# Side-chain replacements in an antibody Fv designed against avidin

The target is avidin from Alphaproteobacteria: MKKFLACALFLGAAFVTPAQAQTVRAGTYNVEGTNLDGSAYKGTAKISLTSETTCAIEWKTGSSTSSGICMLYGDSFAAGYVLGKAVGLVVYKVNDDGSLEGAWTISGKDGSGTENLTPQ

The starting heavy and light variable domains, each numbered sequentially: VH: EVQLVQSGAEVKKPGESLRISCKGSGYSSTFPNISWVRQMPGKGLEWMGRILTWFNLINYSPSFQGHVTLSADKSISTAYLQWSSLKASDTAIYYCARQDYTLYRGLDSWGQGTLVTVSS VL: DIQMTQSPSSLSASVGDRVTITCRASQSISSYLNWYQQKPGKAPKLLIYAASTLQSGVPSRFSGRLSGTDFTLTISSLQPEDFATYYCQQSYGGTGTFGQGTKVEIK

All structures and outcomes described here are model predictions, and none comes from an experiment.

## Trial 1: heavy Thr102Arg

Heavy Thr102Arg is predicted to stabilize the complex. The starting design has no reliable docked position, whereas the variant settles with this CDR-H3 arginine just reaching target Glu32. Attraction to acidic residues may help, though so faint a contact explains little. The variant becomes the parent sequence.

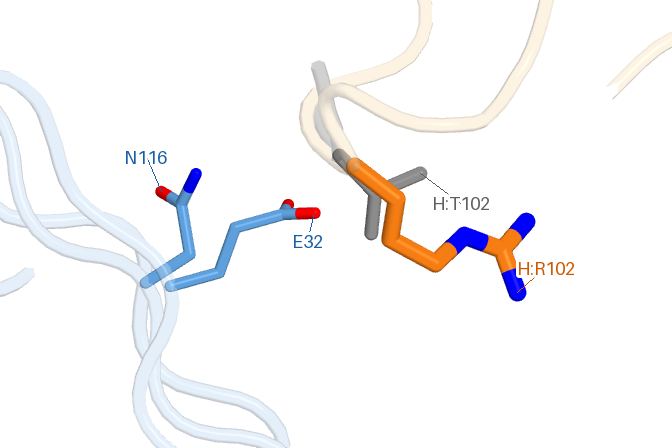
Heavy Thr102Arg near target Glu32 and Asn116, with the old side chain gray, the new one orange and target residues blue. Here and below, any dashes link polar atoms that lie close in one sampled model; a bond that most other predictions lack is treated as absent in the text.

## Trial 2: heavy Ser29Leu, heavy Tyr104Lys, light Gly93Pro

Together, heavy Ser29Leu, heavy Tyr104Lys and light Gly93Pro score far below the parent sequence, and the docking becomes uncertain. Heavy Ser29 and Tyr104 originally graze target Asp96 and Glu32, respectively. Light Gly93 in CDR-L3 skims target Thr34 and Gly38 through Ala40, where a rigid proline could distort the loop, but its effect is not isolated.

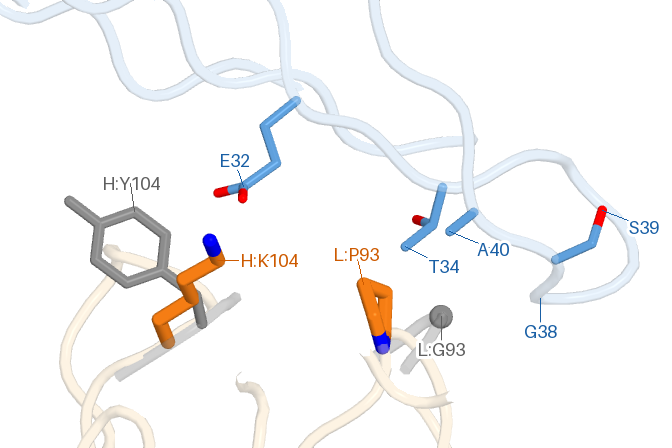
Light Gly93Pro and heavy Tyr104Lys with target Glu32, Thr34, Gly38, Ser39 and Ala40.

## Trial 3: heavy Phe55Asn, light Ser30Gln

Pairing heavy Phe55Asn with light Ser30Gln is predicted to destabilize the complex severely, leaving no dependable model of it. In the parent sequence, the CDR-H2 phenylalanine covers target Val91, Glu101, Gly102 and Ala103, while light Ser30 only brushes target Lys42. A small polar amide is probably a poor substitute on that largely nonpolar patch.

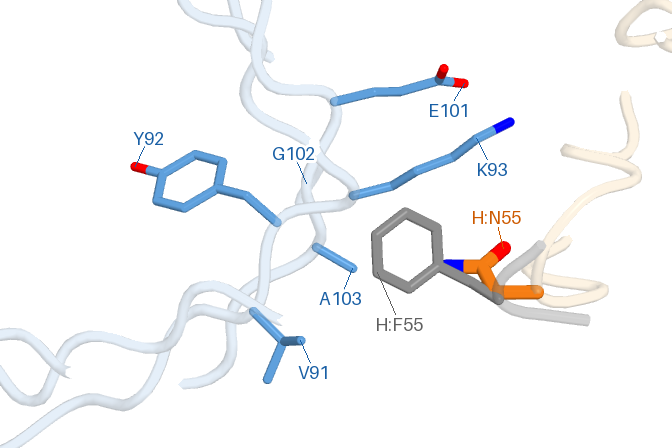
Heavy Phe55Asn beside target Val91, Glu101, Gly102 and Ala103.

## Trial 4: heavy Arg50Glu, heavy Arg102His

With heavy Arg50Glu and Arg102His, the design scores far below the parent sequence and cannot be placed reliably. The two arginines make only marginal contacts, Arg50 with target Thr114 and Arg102 with target Glu32. Removing two positive charges and adding a negative one may be unfavorable against a face rich in carboxylates.

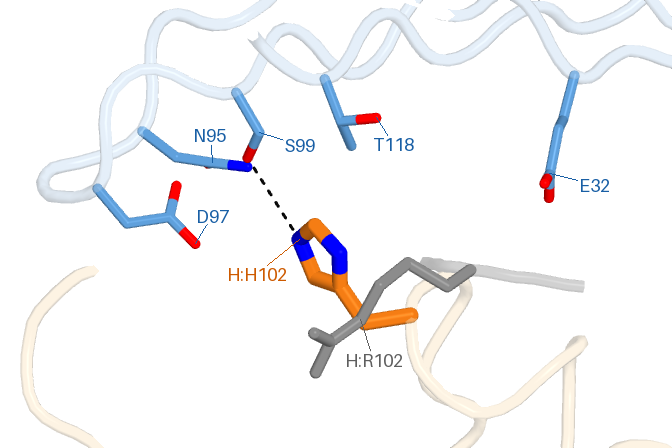
Heavy Arg102His with target Glu32, Asp97 and Ser99.

## Trial 5: heavy Leu57Tyr, light Ser30Gly

Heavy Leu57Tyr with light Ser30Gly is predicted to destabilize the complex greatly, and no clear binding mode remains. Beforehand, the CDR-H2 leucine rests against target Ser112 and the CDR-L1 serine lies at the edge of target Lys42. Tyrosine might crowd its site, or glycine might loosen its loop; the contacts cannot tell these apart.

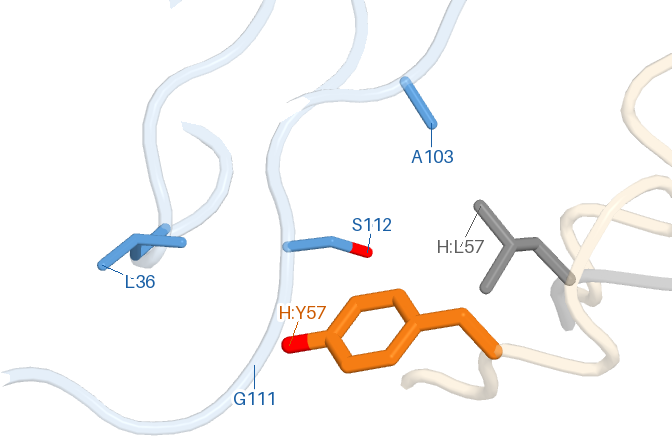
Heavy Leu57Tyr near target Leu36, Ala103, Gly111 and Ser112.

## Trial 6: heavy Tyr101Phe, light Gly94Ser

The combination of heavy Tyr101Phe and light Gly94Ser scores above the parent sequence. Phenylalanine gives up the tyrosine's hydrogen bond to target Ser99, yet still lies against target Ser99, Glu101, Asn116 and Thr118 and keeps the backbone hydrogen bond to Asn116. The hydroxyl therefore seems dispensable.

Light residue 94 goes from grazing target Thr34 to forming a backbone-to-backbone hydrogen bond with target Gly38, perhaps because serine restrains the loop. Either replacement could supply the gain, and both carry forward.

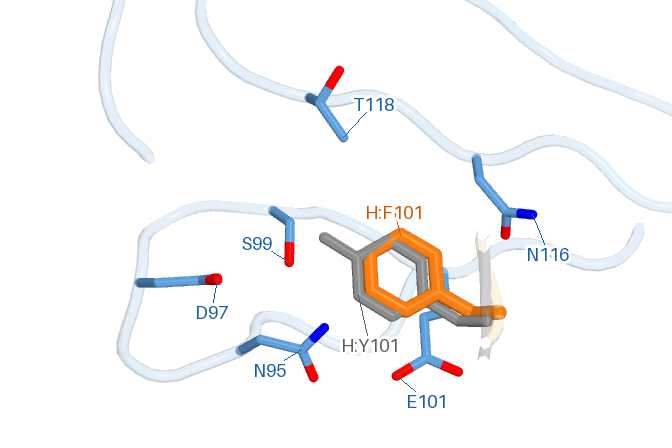
Heavy Tyr101Phe with target Ser99, Glu101, Asn116 and Thr118.

## Trial 7: heavy Leu57Met, heavy Phe101Gly, light Tyr92Lys

Combining heavy Leu57Met, heavy Phe101Gly and light Tyr92Lys drops the design far below the parent sequence, with no trustworthy docking. Glycine removes the ring spanning target Ser99, Glu101, Asn116 and Thr118, and lysine replaces the ring against target Ser39 and Ala40. Losing two aromatic surfaces is a plausible cause, although methionine also alters the residue next to target Ser112.

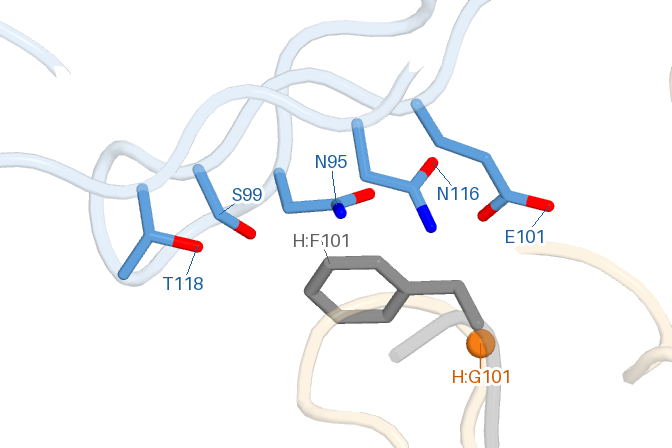
Heavy Phe101Gly with target Ser99, Glu101, Asn116 and Thr118.

## Trial 8: heavy Ser28Arg, heavy Leu52Phe

Heavy Ser28Arg and Leu52Phe together are predicted to destabilize the complex. Arginine finds no lasting partner where serine brushes target Asp96. Phenylalanine sits more fully against target Thr114 than leucine does, and light Ser94 gains packing with target Gly38. These added contacts leave the decline unexplained, and the parent sequence stays.

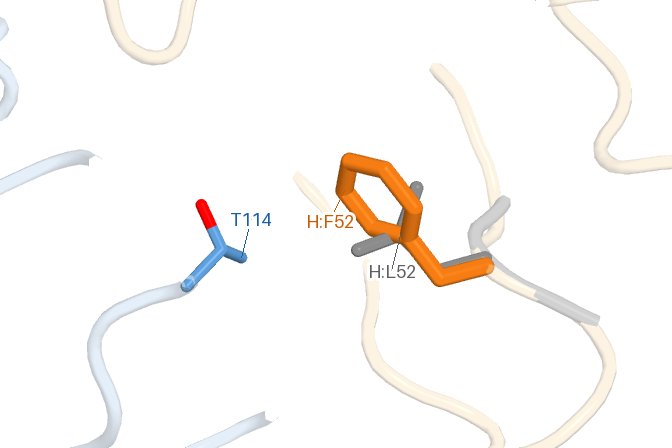
Heavy Leu52Phe beside target Thr114.

## Trial 9: heavy Trp54Tyr, light Ser30Arg, light Tyr92Thr

Heavy Trp54Tyr, light Ser30Arg and light Tyr92Thr score about level with the parent sequence, which is retained. Tryptophan contacts target Ser76, Val91 and Lys93; tyrosine keeps only Lys93 but adds a hydrogen bond to target Asp75. Light Arg30 brings positive charge close to target Lys42, and light Thr92 trades packing against target Ser39 and Ala40 for a faint touch on Ala40. Light Tyr32 shifts from target Lys42 to Glu32. Gains and losses may cancel.

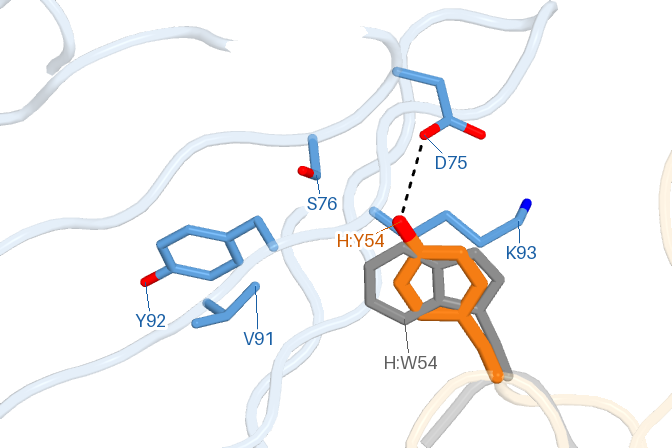
Heavy Trp54Tyr with target Asp75, Ser76, Val91 and Lys93.

## Trial 10: heavy Asn33Tyr

On its own, heavy Asn33Tyr is predicted to destabilize the complex sharply. The CDR-H1 asparagine only just reaches target Glu101, yet the tyrosine variant has no convincing placement. The likely inference is that this site lacks room for a large ring: even a lightly contacting residue can be tightly constrained.

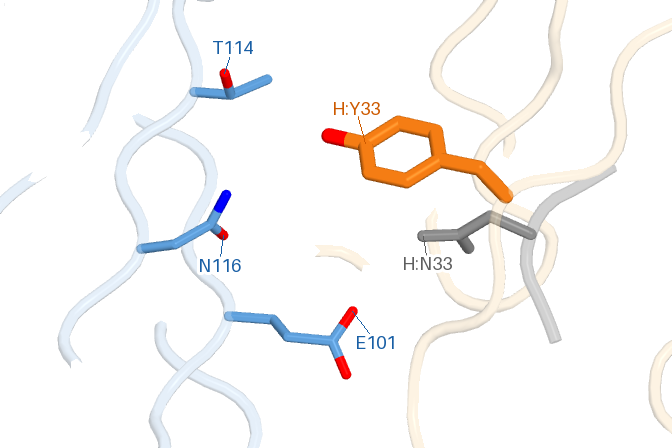
Heavy Asn33Tyr, laid onto the parent sequence's pose, near target Glu101, Thr114 and Asn116.

## Trial 11: heavy Trp54Phe, heavy Ile58Pro, heavy Tyr104Lys

A variant carrying heavy Trp54Phe, Ile58Pro and Tyr104Lys scores above the parent sequence. The smaller ring at 54 leaves target Ser76 and Val91 and lies against Asp75 and Lys93. Neither isoleucine nor proline at 58 holds a persistent contact. Lys104 turns a glancing contact with target Glu32 into a salt bridge, despite the nearby positive charge of target Lys42.

Heavy Arg102 also gains a salt bridge to target Asp97 and a hydrogen bond to target Ser99. Meanwhile, heavy Leu57 leaves target Ser112, and heavy Phe101 and Leu103 lose their backbone hydrogen bonds to target Asn116 and Glu32, respectively. The new charge pairs may outweigh these losses, though no replacement is isolated. Lys104 also appears in trial 2, suggesting that its companions or context cause the decline there. All three replacements enter the parent sequence.

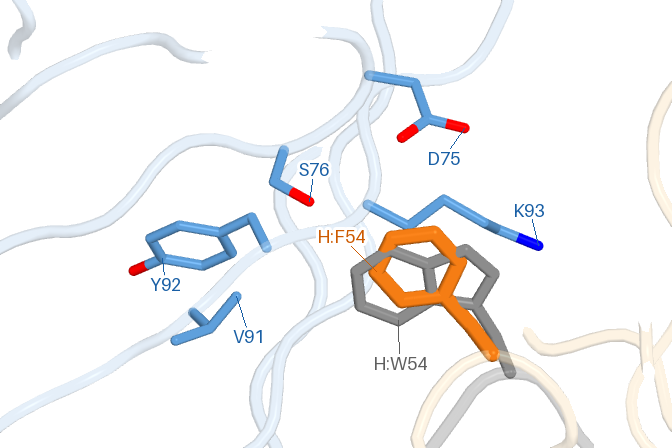
Heavy Trp54Phe with target Asp75, Ser76, Val91 and Lys93.

## Trial 12: light Thr95Leu

Light Thr95Leu leaves the predicted stability essentially unchanged. Neither side chain at this CDR-L3 position consistently reaches avidin, which may explain the tolerance, although light Tyr32 loses its packing against target Lys42. The parent sequence keeps threonine.

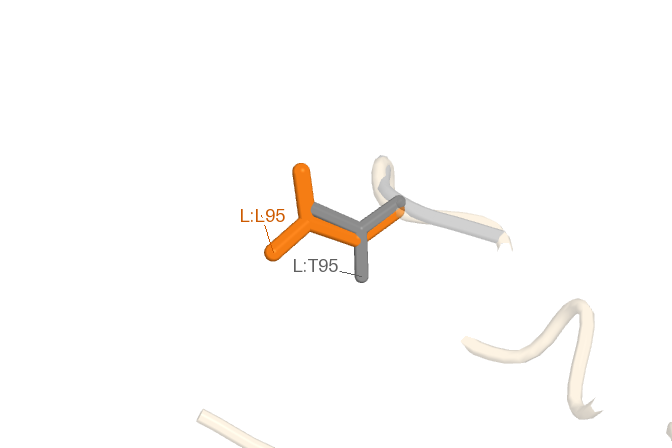
Light Thr95Leu, with no target residue close enough to be drawn.

## Trial 13: heavy Phe101His, heavy Arg102Tyr, light Tyr92Trp

Heavy Phe101His, heavy Arg102Tyr and light Tyr92Trp jointly score far below the parent sequence. Histidine keeps contact with target Glu101 and exchanges packing against target Asn116 for a backbone hydrogen bond to it, also bonding to target Ser99. Tyr102 leans on target Thr118 in place of arginine's links to Asp97 and Ser99, and heavy Lys104 loses its salt bridge to target Glu32.

Light Trp92 extends the contact with target Ala40 to Lys42, while light Tyr32 gains packing with target Glu32 and light Ser94 with target Thr34 and Gly38. The extra contacts apparently cannot compensate, perhaps because both salt bridges are gone.

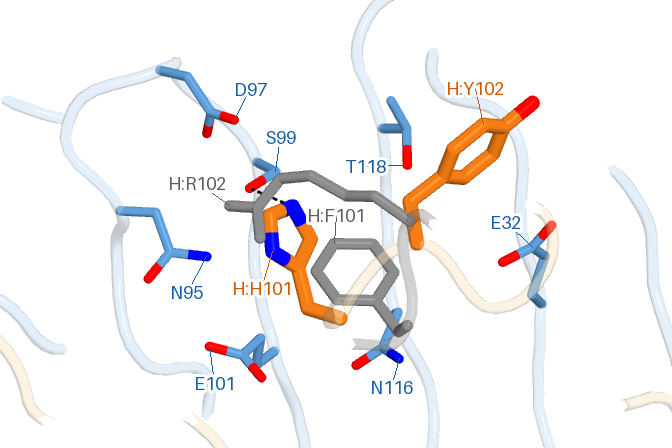
Heavy Phe101His and Arg102Tyr with target Glu32, Asp97, Ser99, Glu101, Asn116 and Thr118.

## Trial 14: heavy Phe101His, light Ser94Leu

Heavy Phe101His plus light Ser94Leu is predicted to destabilize the complex substantially, leaving its arrangement unresolved. Histidine puts a more polar ring where phenylalanine meets target Glu101 and Asn116. Leucine adds bulk where serine's backbone bonds to target Gly38. Both His101 variants fare badly, but neither tests histidine alone.

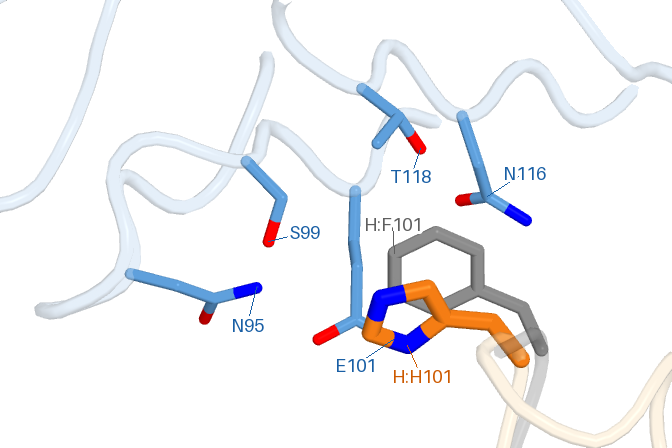
Heavy Phe101His, laid onto the parent sequence's pose, near target Ser99, Glu101, Asn116 and Thr118.

## The final design

The best design is the one from trial 11, which scores far above the start and has a moderately confident predicted interface. It carries heavy Trp54Phe, Ile58Pro, Tyr101Phe, Thr102Arg and Tyr104Lys, plus light Gly94Ser.

Final sequence: VH: EVQLVQSGAEVKKPGESLRISCKGSGYSSTFPNISWVRQMPGKGLEWMGRILTFFNLPNYSPSFQGHVTLSADKSISTAYLQWSSLKASDTAIYYCARQDFRLKRGLDSWGQGTLVTVSS VL: DIQMTQSPSSLSASVGDRVTITCRASQSISSYLNWYQQKPGKAPKLLIYAASTLQSGVPSRFSGRLSGTDFTLTISSLQPEDFATYYCQQSYGSTGTFGQGTKVEIK

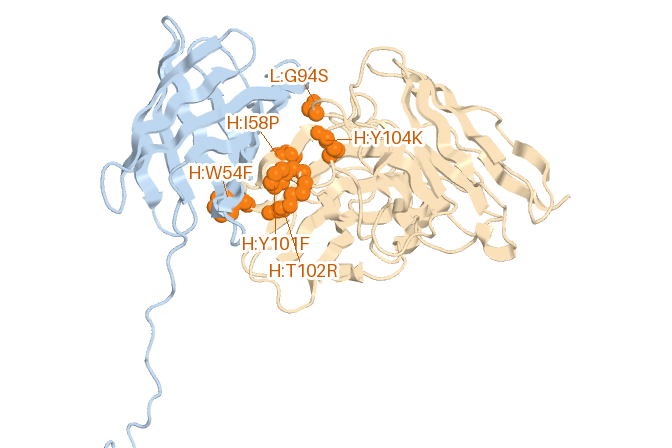
The whole final complex, with the target pale blue, the binder pale orange and side chains that differ from the start as orange spheres.

## What this target wants from a binder

The predictions favor positive CDR-H3 side chains facing target carboxylates: heavy Arg102 at Asp97 and Ser99, and heavy Lys104 at Glu32. They also favor aromatic rings on the target's strands and an adjoining loop: heavy Phe55 over Val91, Gly102 and Ala103, heavy Phe101 against Glu101 and Asn116, and heavy Phe54 against Asp75 and Lys93, a lysine that heavy Thr30 also contacts.

Compact polar residues suit heavy 33, where asparagine hydrogen-bonds to target Glu101, and light 94, where serine's backbone pairs with target Gly38. Light Tyr32 bonds to target Glu32 and rests on Lys42, while light Tyr92 covers target Ala40.

The clearest thing to avoid is a bulky ring at heavy 33. Combined replacements also argue, less directly, against losing phenylalanine at heavy 55 or 101 for a polar residue or glycine, removing the charge at heavy 102, or putting proline at light 93 or leucine at light 94. Added contacts alone do not ensure a better predicted complex.